Mutations in a nanobody designed against a DsrE family protein

The target was a DsrE family protein from Pseudomonadota, possibly a single domain of it.

Target sequence: MGTAKTLVVLGRHDHTEAMRVAAGLTIFGHAVRLILMGGPVADTPENAVQAESLELADVEPETTVPDQGLPYLDTAALAAALATAEAVISL

Starting nanobody, numbered sequentially along the chain: QVQLVESGGGLVQPGRSLRLSCAASGYNLLFGRSAWYRQAPGKQRELVASIRGASNINYADSVKGRFTISRDNGKNTVYLQMNSLKPEDTAVYYCNVKDGQYWGQGTQVTVSS

Co-folded model of the target and the binder:
Amino acid sequence: MGTAKTLVVLGRHDHTEAMRVAAGLTIFGHAVRLILMGGPVADTPENAVQAESLELADVEPETTVPDQGLPYLDTAALAAALATAEAVISL
Amino acid sequence: QVQLVESGGGLVQPGRSLRLSCAASGYNLLFGRSAWYRQAPGKQRELVASIRGASNINYADSVKGRFTISRDNGKNTVYLQMNSLKPEDTAVYYCNVKDGQYWGQGTQVTVSS
């Protein structure tokens, strides 16, 4: 286990996997931001399980989709978030 | 900006059912713990039921088997189905999210002959 890193996980194509990975990386000791993109998070049992994992890992997801009841990032805020990352994982 | 609006309370006879609703705006209920609390006159507010994630559900012993908490993420609404109501269920019922950070105004449930 190397030095803890500041990571950004982008959920572009697979929100379920992005949530799972973000929770896992945080439990593993990294500082993680999860940014959900492309659309609303679907109302599925799998997503509810991963949402619980995020809460237990103390990860609050952010979104580029307006009006989702989550912290919202416009284009400038997204760019700033990516600039802070030591690594970006796109899923 | 978070608002919680409870509805569905009323006066009912013992043995009857009520369904409470809590509609949330500004907070996505999928990503947090939602709960129903109740407070009877002269008593402290007590947890009735909570829901987190897909299946992490807890109930107070006094309501197990009679009350069911559920969530409809499409409507961003949490529900409390209350069956076999008893006079001791009489209280103001409050919706709560984010571990006490946001509360609704409450809805009165009165169970009486």
């Amino acid at each position: 286990m190397g030095t803890a890193k500041t990571l950004v996980v982008l959920g572009r194509h697979d929100h379920t996997e992005a949530m799972r990975v973000a929770a896992g990386l945080t439990i593993f000791g990294h500082a993680v931001r999860l940014i959900l993109m492309g659309g609303p998070v679907a109302d599925t049992p799998e997503n509810a399980v991963q949402a619980e994992s995020l809460e237990l890992a103390d990860v609050e997801p952010e979104t580029t989709v307006p009006d989702q009841g989550l912290p919202y990032l416009d284009t400038a805020a997204l760019a700033a978030a990516l600039a802070t990352a030591e690594a970006v994982i796109s899923l | 900006q978070v608002q919680l609006v409870e509805s569905g309370g009323g006066l009912v006879q013992p043995g009857r059912s009520l369904r409470l609703s809590c509609a949330a705006s500004g907070y996505n209920l999928l990503f947090g713990r939602s709960a129903w609390y109740r407070q009877a006159p002269g008593k402290q507010r007590e947890l009735v039921a909570s829901i987190r994630g897909a299946s992490n559900i807890n109930y107070a012993d006094s309501v197990k088997g009679r009350f069911t908490i559920s969530r409809d993420n499409g409507k961003n609404t949490v529900y409390l189905q209350m069956n076999s109501l008893k006079p001791e269920d009489t209280a103001v019922y409050y919706c709560n999210v984010k571990d006490g950070q946001y509360w609704g105004q409450g809805t009165q449930v009165t169970v009486s002959s």

All structures and outcomes described here came from model predictions, not from experiments.

Variant 1 combined p.Phe31Met and p.Gly32Met in CDR1, and predicted binding was greatly reduced. Nanobody Phe31 had rested against a hydrophobic patch formed by target Met19, Val41, Ala51, Leu54, Pro61 and Leu70, while Gly32 only grazed target Glu55. The variant could not be placed reliably on the target. Flexible methionine may have been a poor substitute for a rigid ring, but the two mutations were not separated.

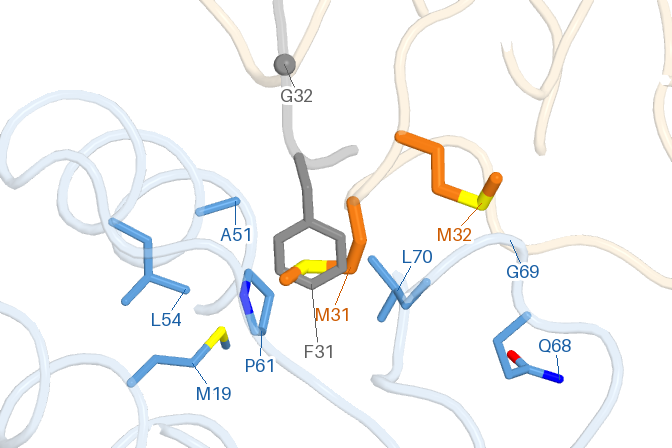
The p.Phe31Met and p.Gly32Met mutations, with old side chains in gray, new ones in orange and target residues, including Met19, Ala51, Pro61 and Leu70, in blue. Each close-up shows one of several predicted models, with close polar atoms joined by dashes; the text goes by what most predictions agree on, which may be fewer bonds.

Variant 2, with p.Arg52Glu and p.Asn56Leu in CDR2, came out behind the starting design in the prediction. Nanobody Arg52 had formed a salt bridge with target Glu55, and Asn56 a hydrogen bond with target Glu52. No dependable binding mode emerged, plausibly because an acid now faced acids and leucine could not supply the hydrogen bond.

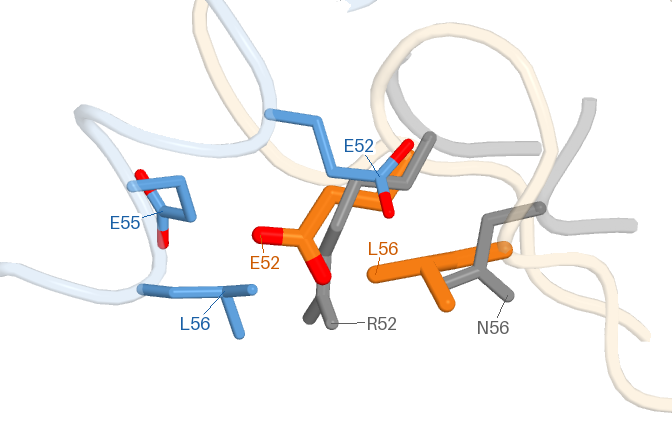
The p.Arg52Glu and p.Asn56Leu mutations with target Glu52, Glu55 and Leu56.

Variant 3 carried p.Phe31Tyr and p.Gly32His in CDR1 and p.Ser55Gly in CDR2, which together were expected to enhance affinity. Nanobody Tyr31 kept a ring against target Ala51, Leu54, Pro61 and Leu70, although it lost Met19 and Val41. His32 lightly touched target Glu55 and Glu60, and nanobody position 55 made no lasting contact before or after. The backbone of nanobody Arg33 gained a hydrogen bond to target Glu55, while some packing elsewhere was lost. No single mutation could be credited, and all three passed into the incumbent, the best design so far.

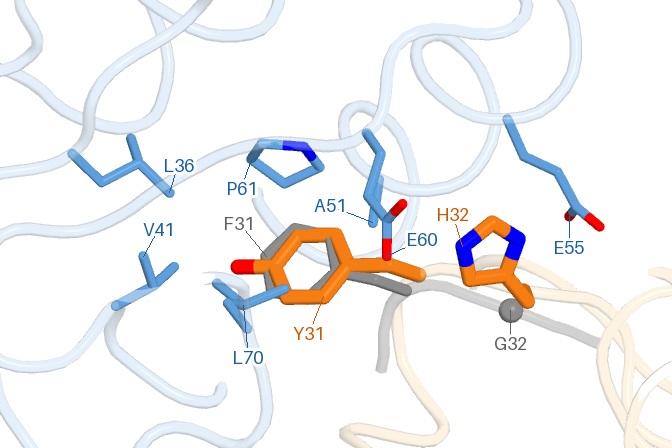
The p.Phe31Tyr and p.Gly32His mutations with target Val41, Ala51, Glu55, Glu60, Pro61 and Leu70.

Variant 4 introduced p.Tyr27Leu in CDR1 and improved predicted binding. The tyrosine had only brushed target Gly69, and the leucine was similarly peripheral, near Gly69 and Glu60. However, nanobody Asn28 regained contact with target Leu70, and nanobody Ala54 met target Val49. The benefit may therefore have been indirect, through the seating of the loops. Leu27 was retained.

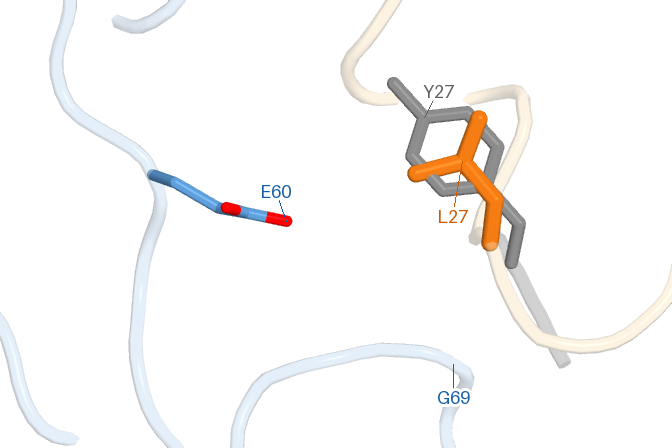
The p.Tyr27Leu mutation with target Glu60 and Gly69.

In variant 5, p.Tyr31Pro was expected to reduce affinity sharply. The aromatic ring that had covered target Ala51, Leu54, Pro61 and Leu70 was gone, and the complex was no longer modelled with confidence. Proline has little reach and restricts the backbone, so it probably failed to fill the patch and may also have distorted CDR1.

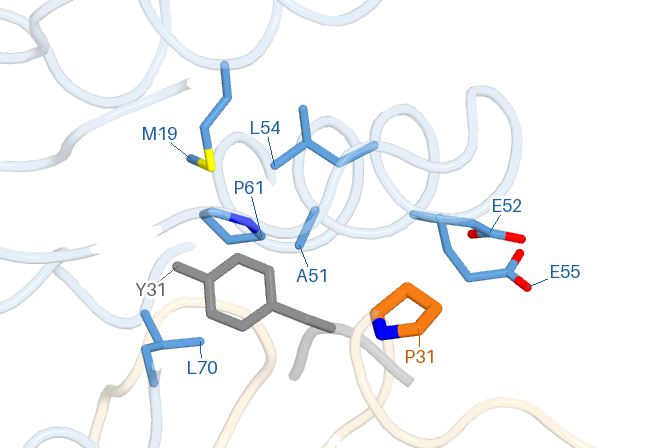
The p.Tyr31Pro mutation with target Ala51, Leu54, Pro61 and Leu70.

Variant 6 paired p.Tyr31Phe with p.His32Tyr and came out ahead in the prediction. Nanobody Phe31 recovered target Met19 and Val41 while giving up Leu54. Where His32 had made only glancing contacts, Tyr32 hydrogen-bonded to target Glu60 and lay against Glu60 and Leu70. A ring with a hydroxyl seemed well suited to this boundary between nonpolar and acidic surface, although the shares of the two mutations were unresolved. The pair entered the incumbent, despite some lost packing at nanobody Asn28 and Leu30.

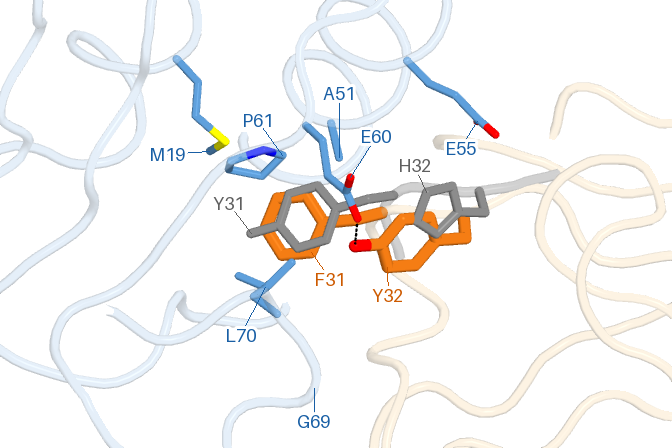
The p.Tyr31Phe and p.His32Tyr mutations with target Met19, Ala51, Glu60, Pro61 and Leu70.

With p.Phe31Leu, variant 7 fell far behind the incumbent in the prediction. Nanobody Leu31 still reached target Ala51, Pro61 and Leu70, but not Met19 or Val41. Tyrosine had also missed those residues in designs that fared well, so their loss was an incomplete explanation. More likely, the patch needed the breadth and flatness of an aromatic ring.

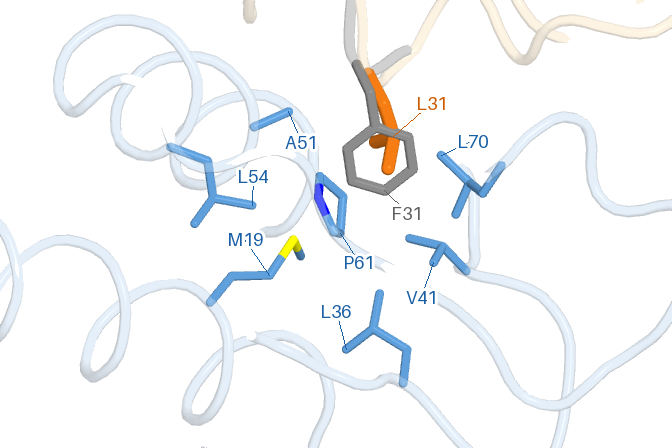
The p.Phe31Leu mutation with target Met19, Val41, Ala51, Pro61 and Leu70.

Variant 8 brought together p.Leu30Phe, p.Phe31Tyr and p.Tyr32Ser in CDR1, and predicted binding was reduced. Nanobody Phe30 extended the leucine's contact with target Ala48 to Asp43, Asn47 and Ala51, and Tyr31 resumed its earlier contacts. Ser32, however, merely skimmed target Glu55, leaving Glu60 and Leu70 without the tyrosine, and CDR2 lost contact with target Val49 and Leu56. These losses may have outweighed the extra packing, but no mutation was isolated.

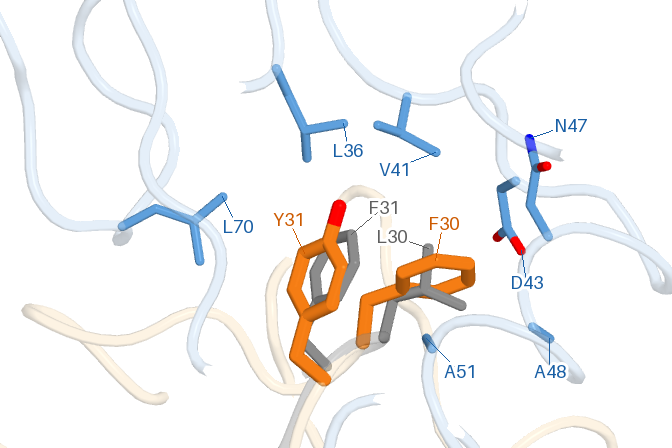
The p.Phe31Tyr and p.Leu30Phe mutations with target Asp43, Asn47, Ala48, Ala51 and Leu70.

Variant 9 contained p.Phe31Ile, which greatly reduced predicted binding. Of the phenylalanine's target partners, isoleucine kept only Pro61 and Leu70. Nanobody Asn28 and Leu30 picked up some packing, but the Arg33 backbone lost its hydrogen bond to target Glu55. As with leucine, hydrophobicity without a ring appeared insufficient.

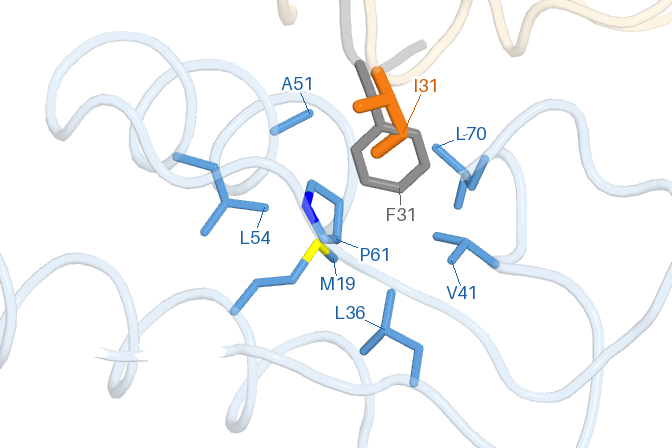
The p.Phe31Ile mutation with target Met19, Val41, Ala51, Pro61 and Leu70.

Variant 10, comprising p.Leu27Tyr, p.Leu30Gly and p.Tyr32Gly, was expected to reduce affinity substantially. The glycines removed the side chains that had engaged target Ala48, Glu60 and Leu70, and position 27 reverted to the less favorable tyrosine. The nanobody found no well-defined position on the target. Lost packing and a more flexible CDR1 could both have contributed.

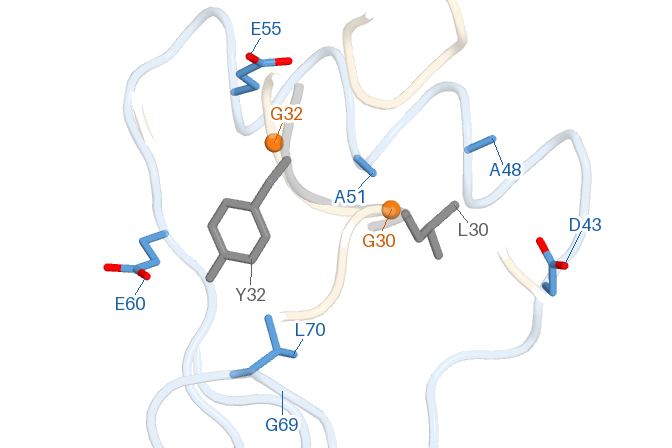
The p.Tyr32Gly and p.Leu30Gly mutations with target Ala48, Ala51, Glu60 and Leu70.

Variant 11 placed p.Gly26Tyr at the start of CDR1, and predicted binding was essentially unchanged. Like the glycine, the tyrosine only grazed target Gly69, suggesting that this edge of the interface had room for a ring but little to offer it. The incumbent kept Gly26.

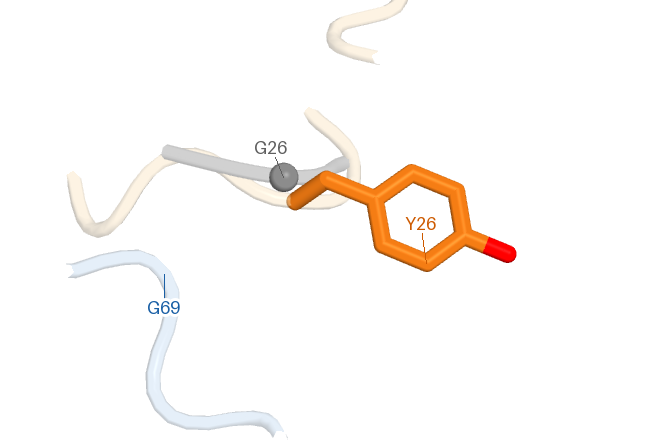
The p.Gly26Tyr mutation with target Gly69.

In variant 12, p.Leu27Lys came out about level with the incumbent in the prediction. The lysine replaced a faint contact with target Gly69 by a salt bridge to target Glu60. That acid already had partners in nanobody Tyr32 and Lys98, and an exposed ion pair often barely repays the cost of displacing water, which may explain the lack of gain. Leu27 stayed.

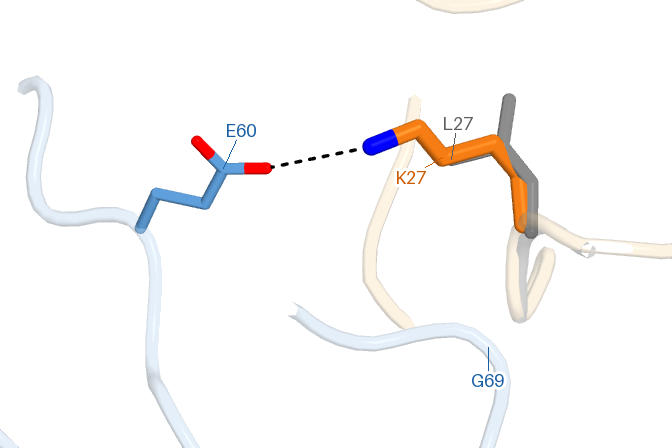
The p.Leu27Lys mutation with target Glu60 and Gly69.

Variant 13 combined p.Leu27Val and p.Phe31Leu in CDR1 with p.Lys98Phe in CDR3, and predicted binding was much reduced. Nanobody Val27 remained marginal, and Leu31 touched target Val41, Ala51 and Leu70 but lost Met19 and Pro61. Phe98 exchanged the lysine's salt bridge with target Glu60 for packing against Glu55 and Glu60, while nanobody Tyr102 gained a hydrogen bond to that same Glu60. Because p.Phe31Leu alone had caused a large predicted drop, the effects of the other two mutations remained uncertain.

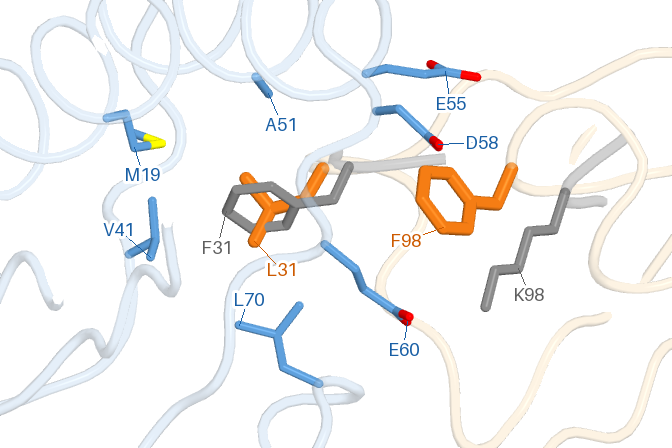
The p.Phe31Leu and p.Lys98Phe mutations with target Met19, Val41, Ala51, Glu55, Glu60 and Leu70.

Variant 14 made the CDR2 mutation p.Ala54Ser and came out behind in the prediction. The alanine had sat against target Ala48 and Val49. Serine kept Val49, lost Ala48 and hydrogen-bonded to target Glu52 through both backbone and side chain. The new bonds did not explain the decline, though a hydroxyl may have been costly beside this nonpolar part of the helix.

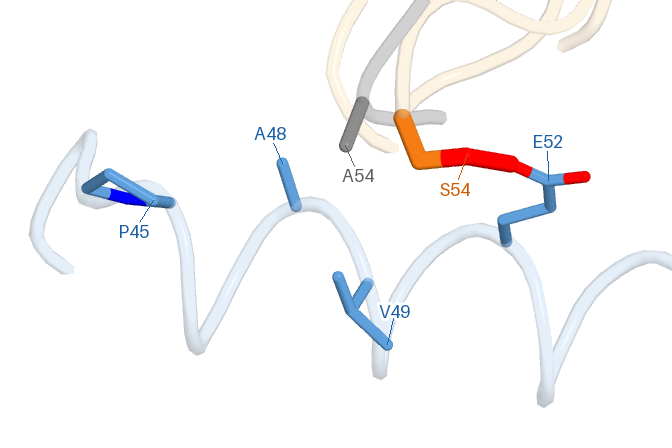
The p.Ala54Ser mutation with target Ala48, Val49 and Glu52.

For variant 15, p.Tyr32Arg was expected to reduce affinity. The arginine formed a salt bridge with target Glu60 but gave up the tyrosine's packing against Glu60 and Leu70. Nanobody Leu30 and Phe31 gained some contact, whereas CDR2 lost target Val49 and Leu56. A complementary charge apparently could not replace the fit of the ring.

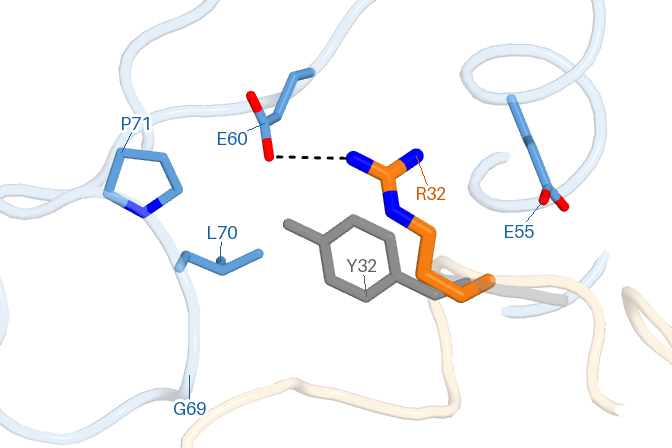
The p.Tyr32Arg mutation with target Glu55, Glu60 and Leu70.

Variant 16 introduced p.Gly53Ser in CDR2, and predicted binding was improved. The glycine had scarcely reached target Ala48 and Glu52, whereas the serine sat against Ala51 and Glu52. Nanobody Ala54 shifted from target Ala48 to Glu52, and Phe31 lost target Met19. The small side chain probably filled a gap against the helix and may have steadied the loop. This variant became the incumbent.

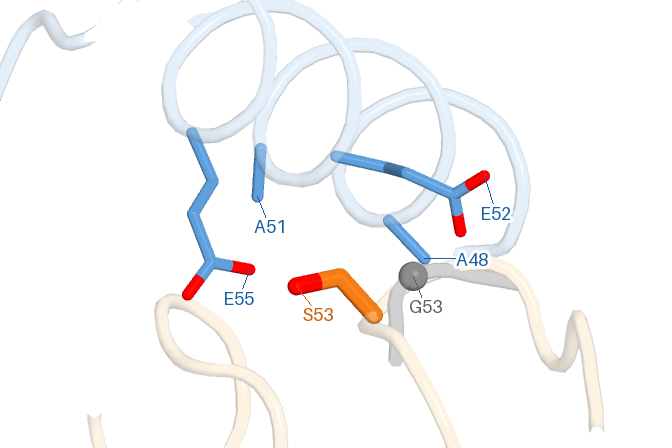
The p.Gly53Ser mutation with target Ala48, Ala51 and Glu52.

Variant 17, with p.Ser53Gly and p.Ala54Glu, came out far behind in the prediction. The reversion undid the serine's packing. Nanobody Glu54 only skirted target Pro45, Ala48, Val49 and Glu52, losing the alanine's close fit and backbone hydrogen bond to Glu52. Hydrogen bonds from nanobody Asn28 and Arg33 also disappeared. Repulsion between the new glutamate and target Glu52 plausibly added to the cost of removing Ser53.

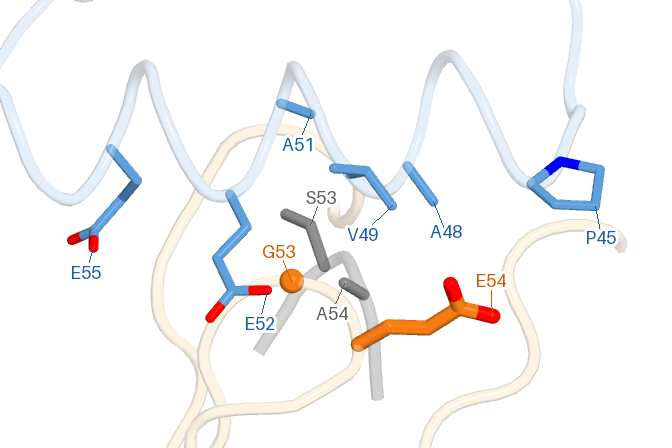
The p.Ala54Glu and p.Ser53Gly mutations with target Pro45, Ala48, Val49, Ala51 and Glu52.

Variant 18 repeated p.Tyr32Arg, now alongside Ser53, and predicted binding was greatly reduced. Again a salt bridge to target Glu60 replaced the tyrosine's hydrogen bond and packing. Nanobody Arg52 lost target Leu56, and this time Asn56 also lost its hold on target Glu52. The result suggested that Tyr32 helped to seat CDR2 as well as making its own contacts.

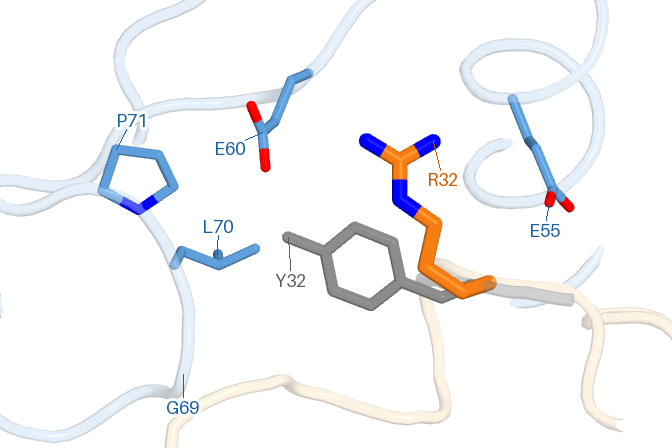
The p.Tyr32Arg mutation with target Glu55, Glu60, Gly69 and Leu70.

The best design overall was variant 16, carrying p.Tyr27Leu, p.Gly32Tyr, p.Gly53Ser and p.Ser55Gly relative to the start. Its interface was modelled with confidence, and it came out far ahead of the starting nanobody in the prediction.

Final nanobody: QVQLVESGGGLVQPGRSLRLSCAASGLNLLFYRSAWYRQAPGKQRELVASIRSAGNINYADSVKGRFTISRDNGKNTVYLQMNSLKPEDTAVYYCNVKDGQYWGQGTQVTVSS

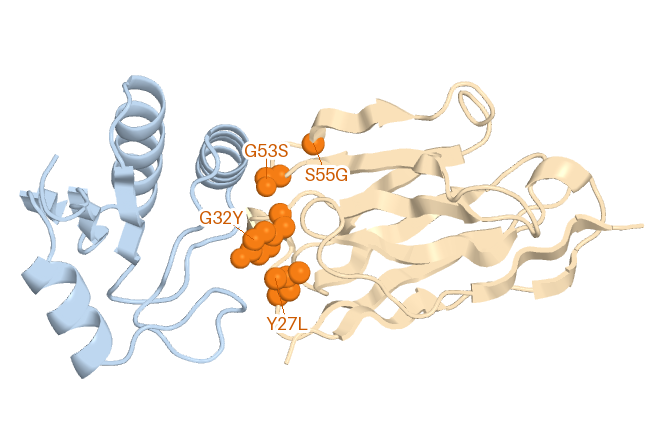
The final complex, with the target in pale blue, the nanobody in pale orange and side chains that differ from the start as orange spheres.

Taken together, the predictions favored an aromatic ring at nanobody position 31, against target Val41, Ala51, Pro61 and Leu70. Phenylalanine was retained and tyrosine appeared compatible, whereas leucine, isoleucine and proline were strongly disfavored. Position 32 was best served by tyrosine, which both covered target Leu70 and hydrogen-bonded to Glu60. In CDR2, small side chains suited the target helix, with serine at position 53 and alanine at position 54. Leucine or lysine served at the peripheral position 27.

Around this core, the favored design met target acids with basic or polar groups: nanobody Arg52 and the Arg33 backbone at Glu55, Asn56 at Glu52, Lys98 at Glu60 and framework Asn73 at Asp43. Nanobody Asn28 bonded to the target backbone at Gln68 and Gly69, and Leu30 covered target Ala48, although none of these supporting residues was tested alone. The predictions argued against trading either CDR1 ring for a nonaromatic side chain, even to gain a salt bridge, against a polar residue at position 54 and, from combined mutations only, against acidic side chains facing target Glu52 and Glu55.